The target is an ATP-binding cassette domain-containing protein from Bifidobacterium, and the sequence shown may be a single domain of it. The binder is a 94-residue minibinder.

Target sequence: MARTTMLTLTDISYTYPSTPEPLFEHVSASFQQGWTAVLGDNGLGKTTLLNIAIGMLPADTGSISPDPHRLTIATCPQDNMARPKNLDDFATDWSPETMRVRNALRIGDDWPYRYETLSGGEPKRLQVACAITARPDVLVLDEPTNHVDSEIRKAIVEAMRQYQGIGIVISHDVALVDATCARCVIFERHTSVGVTSPSSAHMMTDIHKHMSR

Starting binder: NRRRIRRLRRELERLQRRAERLQRRQRRDFRQGMPLKQRRAAQAAARGGDPKEAKAQVQARFAPFFAQQKQEMQQIFAEISRVERRLRRAERRQ

Backbone model:
Amino acid sequence: MARTTMLTLTDISYTYPSTPEPLFEHVSASFQQGWTAVLGDNGLGKTTLLNIAIGMLPADTGSISPDPHRLTIATCPQDNMARPKNLDDFATDWSPETMRVRNALRIGDDWPYRYETLSGGEPKRLQVACAITARPDVLVLDEPTNHVDSEIRKAIVEAMRQYQGIGIVISHDVALVDATCARCVIFERHTSVGVTSPSSAHMMTDIHKHMSR
Amino acid sequence: NRRRIRRLRRELERLQRRAERLQRRQRRDFRQGMPLKQRRAAQAAARGGDPKEAKAQVQARFAPFFAQQKQEMQQIFAEISRVERRLRRAERRQ
Repeated sequence: MARTTMLTLTDISYTYPSTPEPLFEHVSASFQQGWTAVLGDNGLGKTTLLNIAIGMLPADTGSISPDPHRLTIATCPQDNMARPKNLDDFATDWSPETMRVRNALRIGDDWPYRYETLSGGEPKRLQVACAITARPDVLVLDEPTNHVDSEIRKAIVEAMRQYQGIGIVISHDVALVDATCARCVIFERHTSVGVTSPSSAHMMTDIHKHMSR
Repeated sequence: NRRRIRRLRRELERLQRRAERLQRRQRRDFRQGMPLKQRRAAQAAARGGDPKEAKAQVQARFAPFFAQQKQEMQQIFAEISRVERRLRRAERRQ
């Protein structure tokens, strides 16, 4: 079977229905096998671009290759209590590959069965474990280390290294991005005098230069 | 040697299908009520006292169930690994 190794967005533009001005115009990005960070201030369109990239939101213009509706996609949202879609598959998957992820994140055998009673960092670790072990073509993690301690961050980094497909992470956590990502997409907005411009985004392959400030 | 390779491939496929069937059974059990049974047991235990102790008692009650599910599947994966090693060895001789 052919395995997708790249997801490419070409000249994507989008305007919210409720606003007269574009959120962004002519954004191009590619997401390759391995981890790509999506960086930039809040409100510049990072989540919207990712929703377009994975086929949840149509772009106004531009194209996406391959068609995301032909891909298997998993997302790990910011909401720690969001129930994983594959929880029943995960609960009963004792394969060596899944056990490596369970061990990295220290997932208790009973956690899927008592999901509603998990607390602290447990729900996030379970979400990440379920997403990785679904083995999607594209995996999106939205702020996976927000409000976690350093030990949980290390566990998430180790688990992310188990994933073999196209990984995309939205994060402001420098330690996470430095440990996992080879490249990034940076969102910026150029404000001219009296005019609010659409956001722009560009690829950077030397992430260490960007993050080493 | 070709005959042995074909036999090993068929055995591997049989073991993989067996693992799939077992996981489907375990998923069915998960969907149909084991989480609810565990929740109900926890609720009943909590009525009798300390919530932390009740949680631990329920976890201990269900630990053998999880151990058995894990062991059943891991036995099949151990057989799969053994067959895969033999198949790799036989293929190298070709």

The site spans short helices and loops of the target, where acidic residues (Asp88, Asp89, Asp109, Asp110, Glu116) surround the aromatic rings of Trp94 and Tyr113. The binder meets it with two helices. Every structure and outcome here is a computed view of the interface, with no laboratory measurement behind it. Each variant makes its swaps in the parent sequence, meaning the best binder so far, and is compared with it.

## Variant 1: Gly33Val

Gly33, in the binder's first helix, has no lasting contact with the target. Swapping it for valine is predicted to be beneficial, and the variant becomes the parent sequence.

Val33 only grazes target Tyr113, but its surroundings shift. Binder Lys37 gains a hydrogen bond to the Tyr113 backbone and replaces binder Arg39 in a salt bridge with target Glu116. Binder Lys55 no longer sits near the like charge of target Arg114, though binder Met34 loses its hold on Tyr113. Valine may act indirectly, by restricting a backbone that glycine leaves flexible.

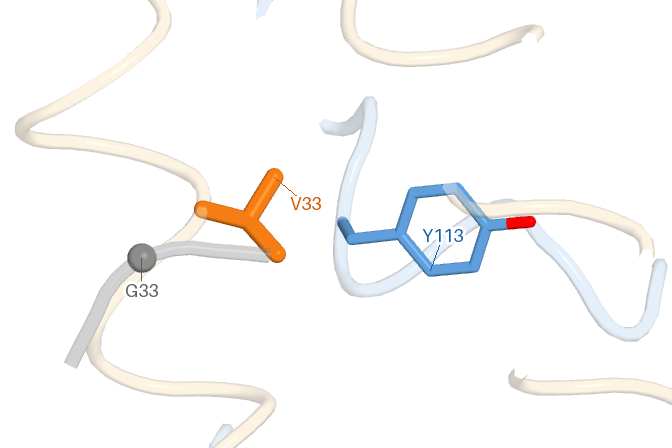
Gly33Val beside target Tyr113, with the old side chain in gray, the new one in orange and target residues in blue. In every panel, a dashed line is a polar contact in that particular model; a bond that most other predictions lack is treated as absent in the text.

## Variant 2: Phe66Arg

Phe66, in the second helix, rests against target Tyr113. The arginine variant outperforms the parent sequence in silico and takes its place.

Arg66 keeps the Tyr113 contact and also lies against target Asp110. A long side chain with a positive tip plausibly suits this border between a ring and an acid, although no salt bridge appears.

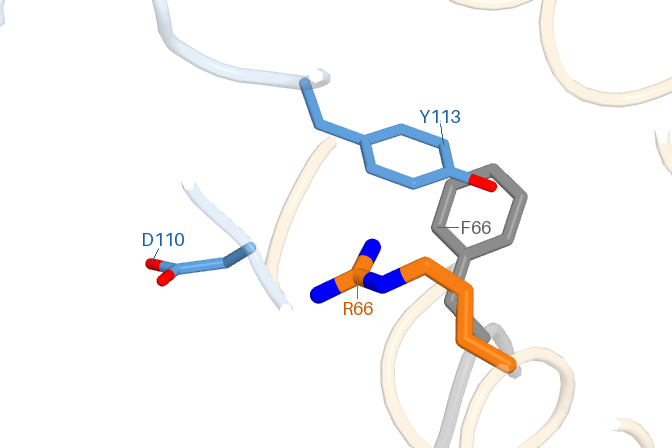
Phe66Arg with target Asp110 and Tyr113.

## Variant 3: Phe30Tyr + Phe77Gln

Binder Phe30 nestles among target Leu87, Asp88, Ala91, Pro112 and Tyr113, while binder Phe77 covers target Trp94, Ser95 and Pro96. The predicted effect of the two swaps is strongly negative, and both are dropped.

No reliable bound arrangement emerges. A hydroxyl may crowd the pocket around position 30, and glutamine gives up a broad nonpolar face at 77, but this variant cannot separate the two effects.

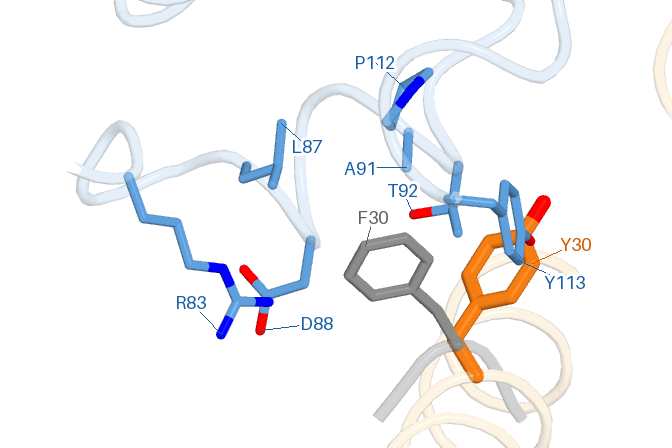
Phe30Tyr laid onto the parent's pose, among target residues including Leu87, Ala91, Pro112 and Tyr113.

## Variant 4: Lys70Phe

Binder Lys70 lies along target Trp94 and Asp109 and forms a salt bridge with the latter. With phenylalanine here, the design is expected to be a far weaker binder, so lysine stays.

The complex cannot be placed with confidence. A ring might seem a natural partner for tryptophan, but it offers Asp109 no positive charge, which is probably the cost.

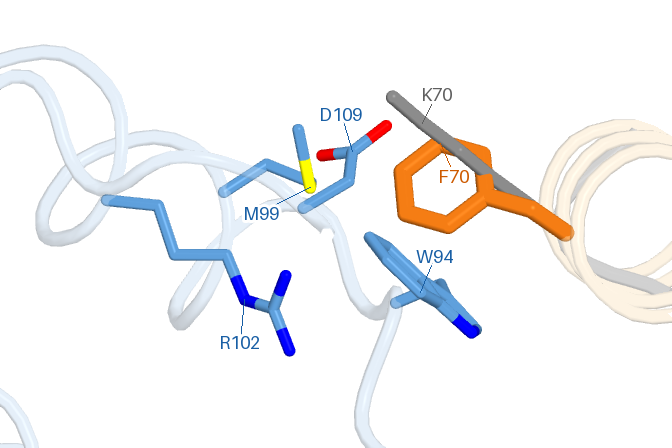
Lys70Phe laid onto the parent's pose, with target Trp94, Met99, Arg102 and Asp109.

## Variant 5: Phe77Ser

This swap changes only binder Phe77, the ring over target Trp94, Ser95 and Pro96. It is predicted to diminish binding sharply and is discarded.

Ser77 reaches only Pro96, and in the first helix Arg27 and Phe30 also lose some packing. Both small or polar replacements tried here occur in poor variants, suggesting that this patch needs a large nonpolar cover.

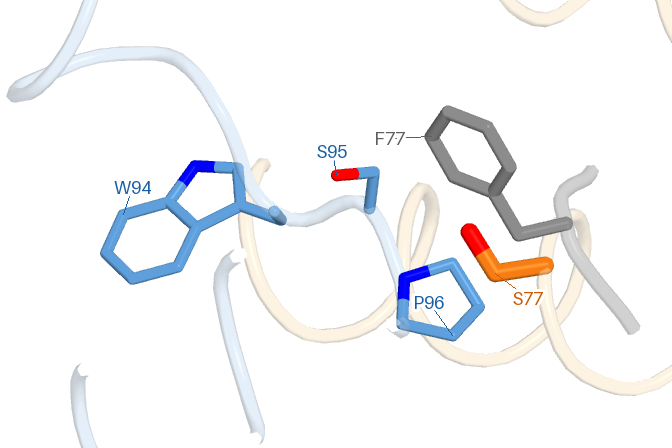
Phe77Ser with target Trp94, Ser95 and Pro96.

## Variant 6: Gln23Glu

In the first helix, Gln23 hydrogen-bonds to the backbone of target Asp89 and to target Thr92, which it also leans on. Glutamate is predicted to be highly deleterious and is not kept.

The binding mode becomes uncertain. Glutamate has nearly the same shape, but it lacks the amide's hydrogen-bond donor and brings negative charge to an acidic surface. Either could account for the loss.

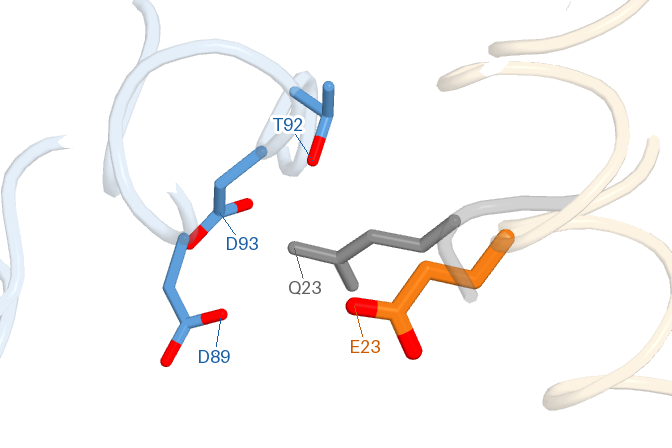
Gln23Glu with target Asp89, Thr92 and Asp93.

## Variant 7: Arg27His

Binder Arg27 stretches across target Asp88, Asp89 and Thr92, making a salt bridge with Asp89. The histidine variant underperforms badly in silico, leaving the parent sequence unchanged.

His27 hydrogen-bonds to Asp89 and Thr92, but the salt bridge and the Asp88 contact are gone. Binder Phe30 and Met34 lose packing too. A shorter, mostly neutral side chain seems a poor substitute for a long cation here.

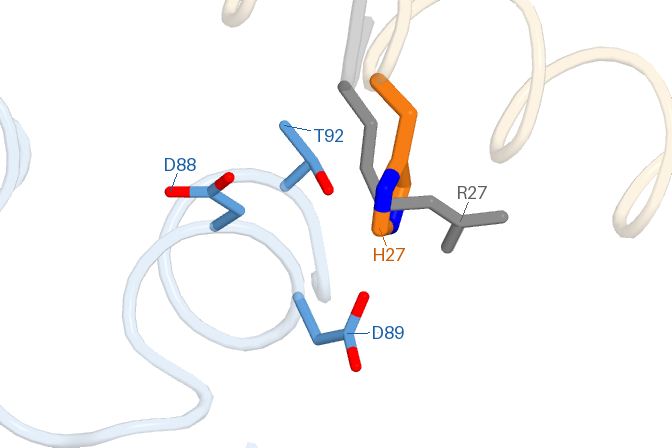
Arg27His with target Asp88, Asp89 and Thr92.

## Variant 8: Lys37Arg + Lys70Gln

Binder Lys37 bonds to the backbone of target Tyr113 and pairs with target Glu116, while binder Lys70 bridges to target Asp109 beside Trp94. Together the swaps have a large negative predicted effect, and neither is carried forward.

No dependable pose is found. Arginine preserves the charge at 37 whereas glutamine removes it at 70, making the latter the likelier cause, though neither is tested alone.

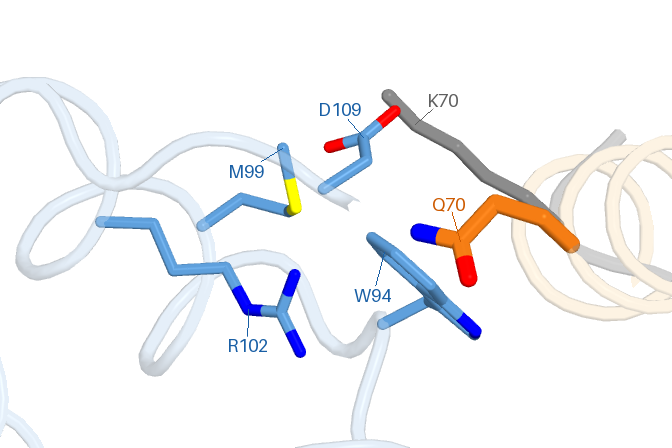
Lys70Gln laid onto the parent's pose, with target Trp94, Met99, Arg102 and Asp109.

## Variant 9: Arg27Lys

Binder Arg27, the salt-bridge partner of target Asp89, now becomes lysine. The swap is predicted to be neutral, and the parent sequence keeps arginine.

Lys27 reproduces the bridge and the packing on target Asp88, Asp89 and Thr92. Set beside histidine, this suggests that reach and positive charge matter more than the particular charged group.

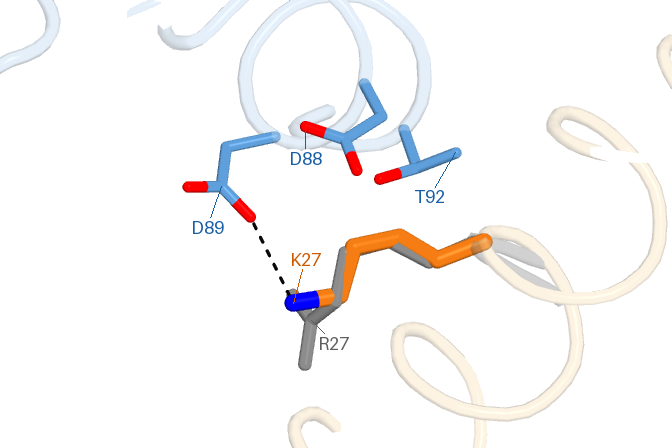
Arg27Lys with target Asp88, Asp89 and Thr92.

## Variant 10: Gln59Leu + Met73Gly

In the second helix, Gln59 brushes target Tyr113 and Arg114, and Met73 sits against target Trp94. The pair of swaps is predicted to boost binding, and both enter the parent sequence.

Leu59 settles onto Tyr113 and Arg114, while Gly73 keeps only a faint contact with Trp94. Better nonpolar packing at 59 may outweigh what is lost at 73, but neither swap can be credited separately.

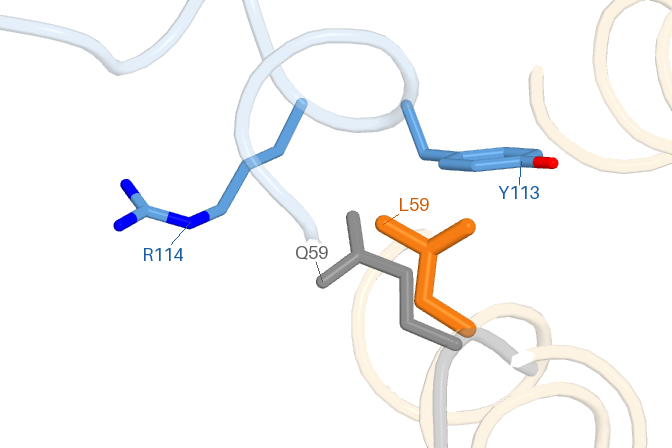
Gln59Leu with target Tyr113 and Arg114.

## Variant 11: Gln74Leu

Binder Gln74 makes only light contact with target Trp94 and Met99. The leucine variant is expected to be a much weaker binder and is set aside.

Leu74 instead skims target Tyr113, implying a shifted pose. Binder Gln23 and Gln26 lose their hydrogen bonds to target Thr92 and Trp94, respectively. The slight local contacts do not explain so large a change.

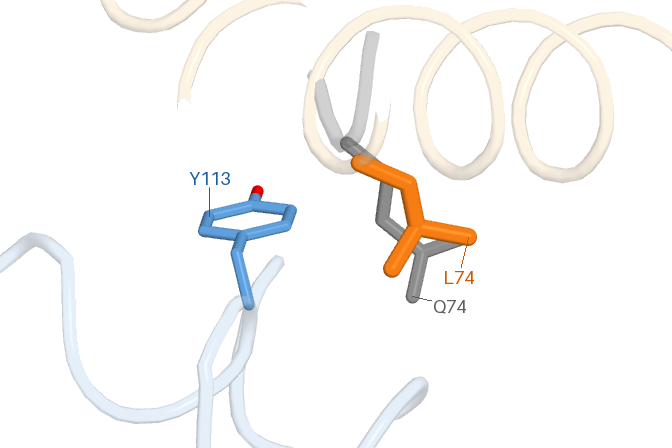
Gln74Leu with target Tyr113, the old binder laid onto the new pose.

## Variant 12: Lys70Met

Binder Lys70, which touches target Trp94 and pairs with Asp109, is swapped for a side chain of similar length. Methionine is predicted to be strongly deleterious, so the parent sequence stands.

Met70 still lies against both residues, but the salt bridge disappears and binder Gln23, Gln26 and Arg27 each lose a contact. Every replacement tried at 70 removes the charge, and methionine is the clearest hint that packing alone is insufficient.

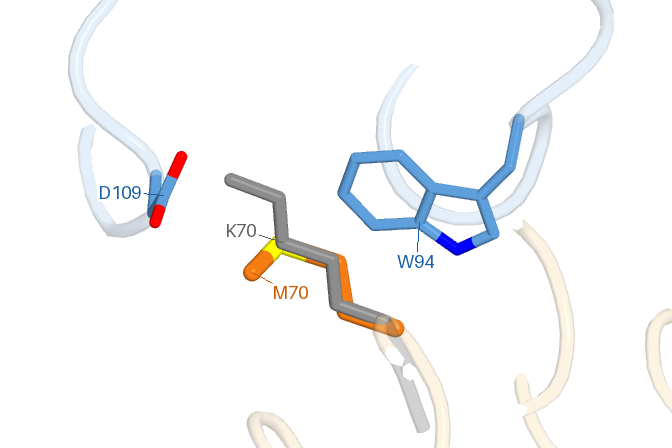
Lys70Met with target Trp94 and Asp109.

## Variant 13: Arg31Asn

Binder Arg31 forms a salt bridge with target Asp88. Asparagine performs about as well in silico and is not adopted.

Asn31 hydrogen-bonds to the same aspartate. A neutral polar partner appears adequate here, so salt bridges at this site may differ considerably in importance.

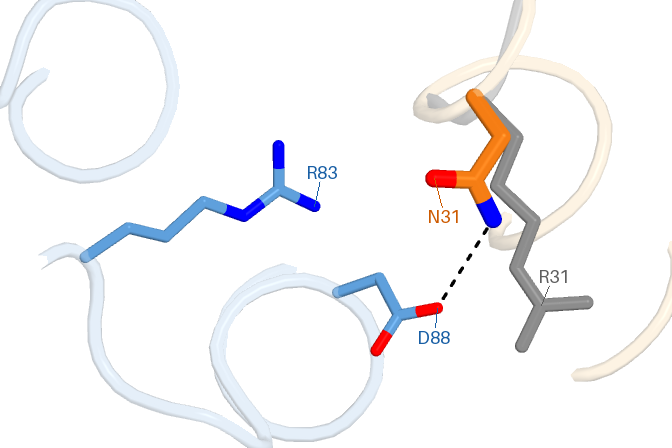
Arg31Asn with target Arg83 and Asp88.

## Variant 14: Gln38Ile

Binder Gln38 donates a hydrogen bond to target Glu116. The predicted effect of isoleucine is negative, and glutamine is retained.

Ile38 finds no stable partner. Binder Arg31 gains packing on target Asp88, but binder Arg27 and Met34 lose some of theirs. A nonpolar side chain cannot bond to the glutamate, which probably contributes to the decline.

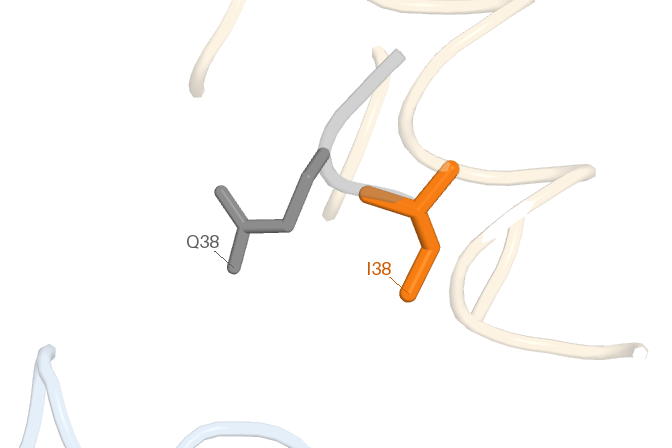
Gln38Ile, with the old binder laid onto the new pose and no target residue close enough to draw.

## Variant 15: Glu72Gln

Glu72, in the binder's second helix, has no persistent contact with the target. The swap is predicted to leave binding essentially unchanged, and the parent sequence remains.

Gln72 is equally detached. Removing a negative charge seems to bring little benefit away from the interface, even against an acidic site.

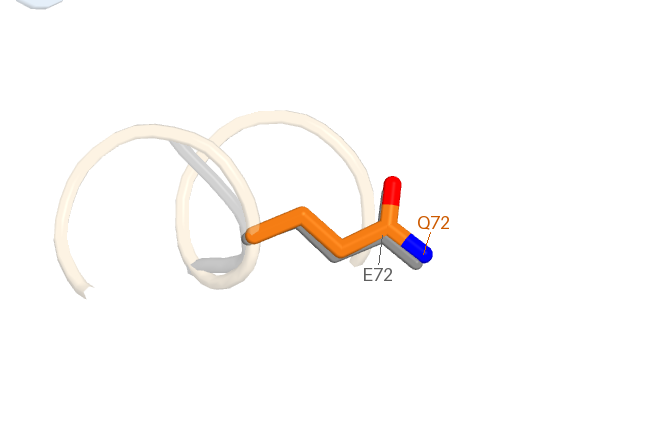
Glu72Gln, with no target residue close enough to draw.

## Variant 16: Gln26Tyr

Binder Gln26 rests on target Thr92 and hydrogen-bonds to target Trp94. Tyrosine is predicted to be neutral and is not carried forward.

Tyr26 lies against both residues without the hydrogen bond, and binder Gln23 picks up a contact with target Asp93. The added packing may roughly offset the lost bond.

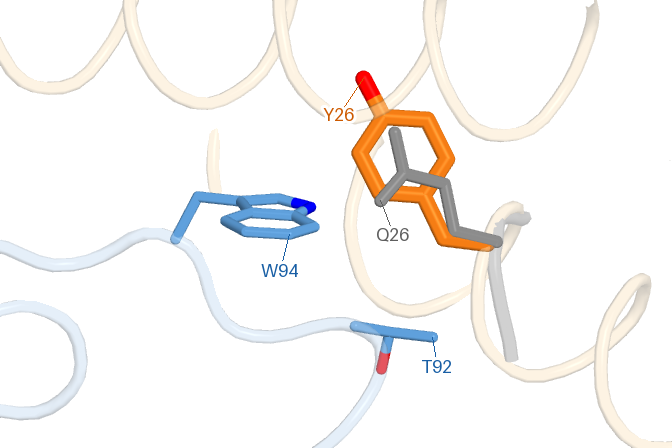
Gln26Tyr with target Thr92 and Trp94.

## The final design

The best design is variant 10, carrying Gly33Val + Gln59Leu + Phe66Arg + Met73Gly. It far outperforms the starting binder in silico, and its interface is predicted with confidence.

Final binder: NRRRIRRLRRELERLQRRAERLQRRQRRDFRQVMPLKQRRAAQAAARGGDPKEAKAQVLARFAPFRAQQKQEGQQIFAEISRVERRLRRAERRQ

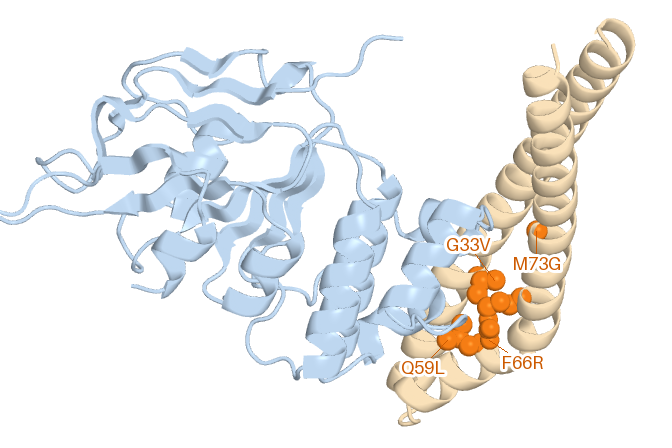
The whole final complex, with the target in pale blue, the binder in pale orange and side chains that differ from the start as orange spheres.

## What this target wants

The predictions favor long, positive binder side chains facing the target's aspartates: arginine or lysine at 27 for Asp89, lysine at 70 for Asp109, and arginine at 66 between Asp110 and Tyr113. They also favor glutamine at 23, near target Asp89 and Thr92, and at 38, where it joins binder Lys37 and Lys55 around target Glu116.

Nonpolar contacts carry the rest. Binder Phe77 covers target Trp94 and Pro96, while binder Phe30, Met34, Leu59 and Phe62 gather around target Tyr113, though their separate contributions are untested. Valine is favored over glycine at 33, and binder positions 26, 31 and 72 tolerate the swaps tried.

The predictions argue against losing the positive charge at 27 or 70, placing an acid at 23, shrinking the ring at 77, and replacing the glutamines at 38 or 74 with branched nonpolar side chains.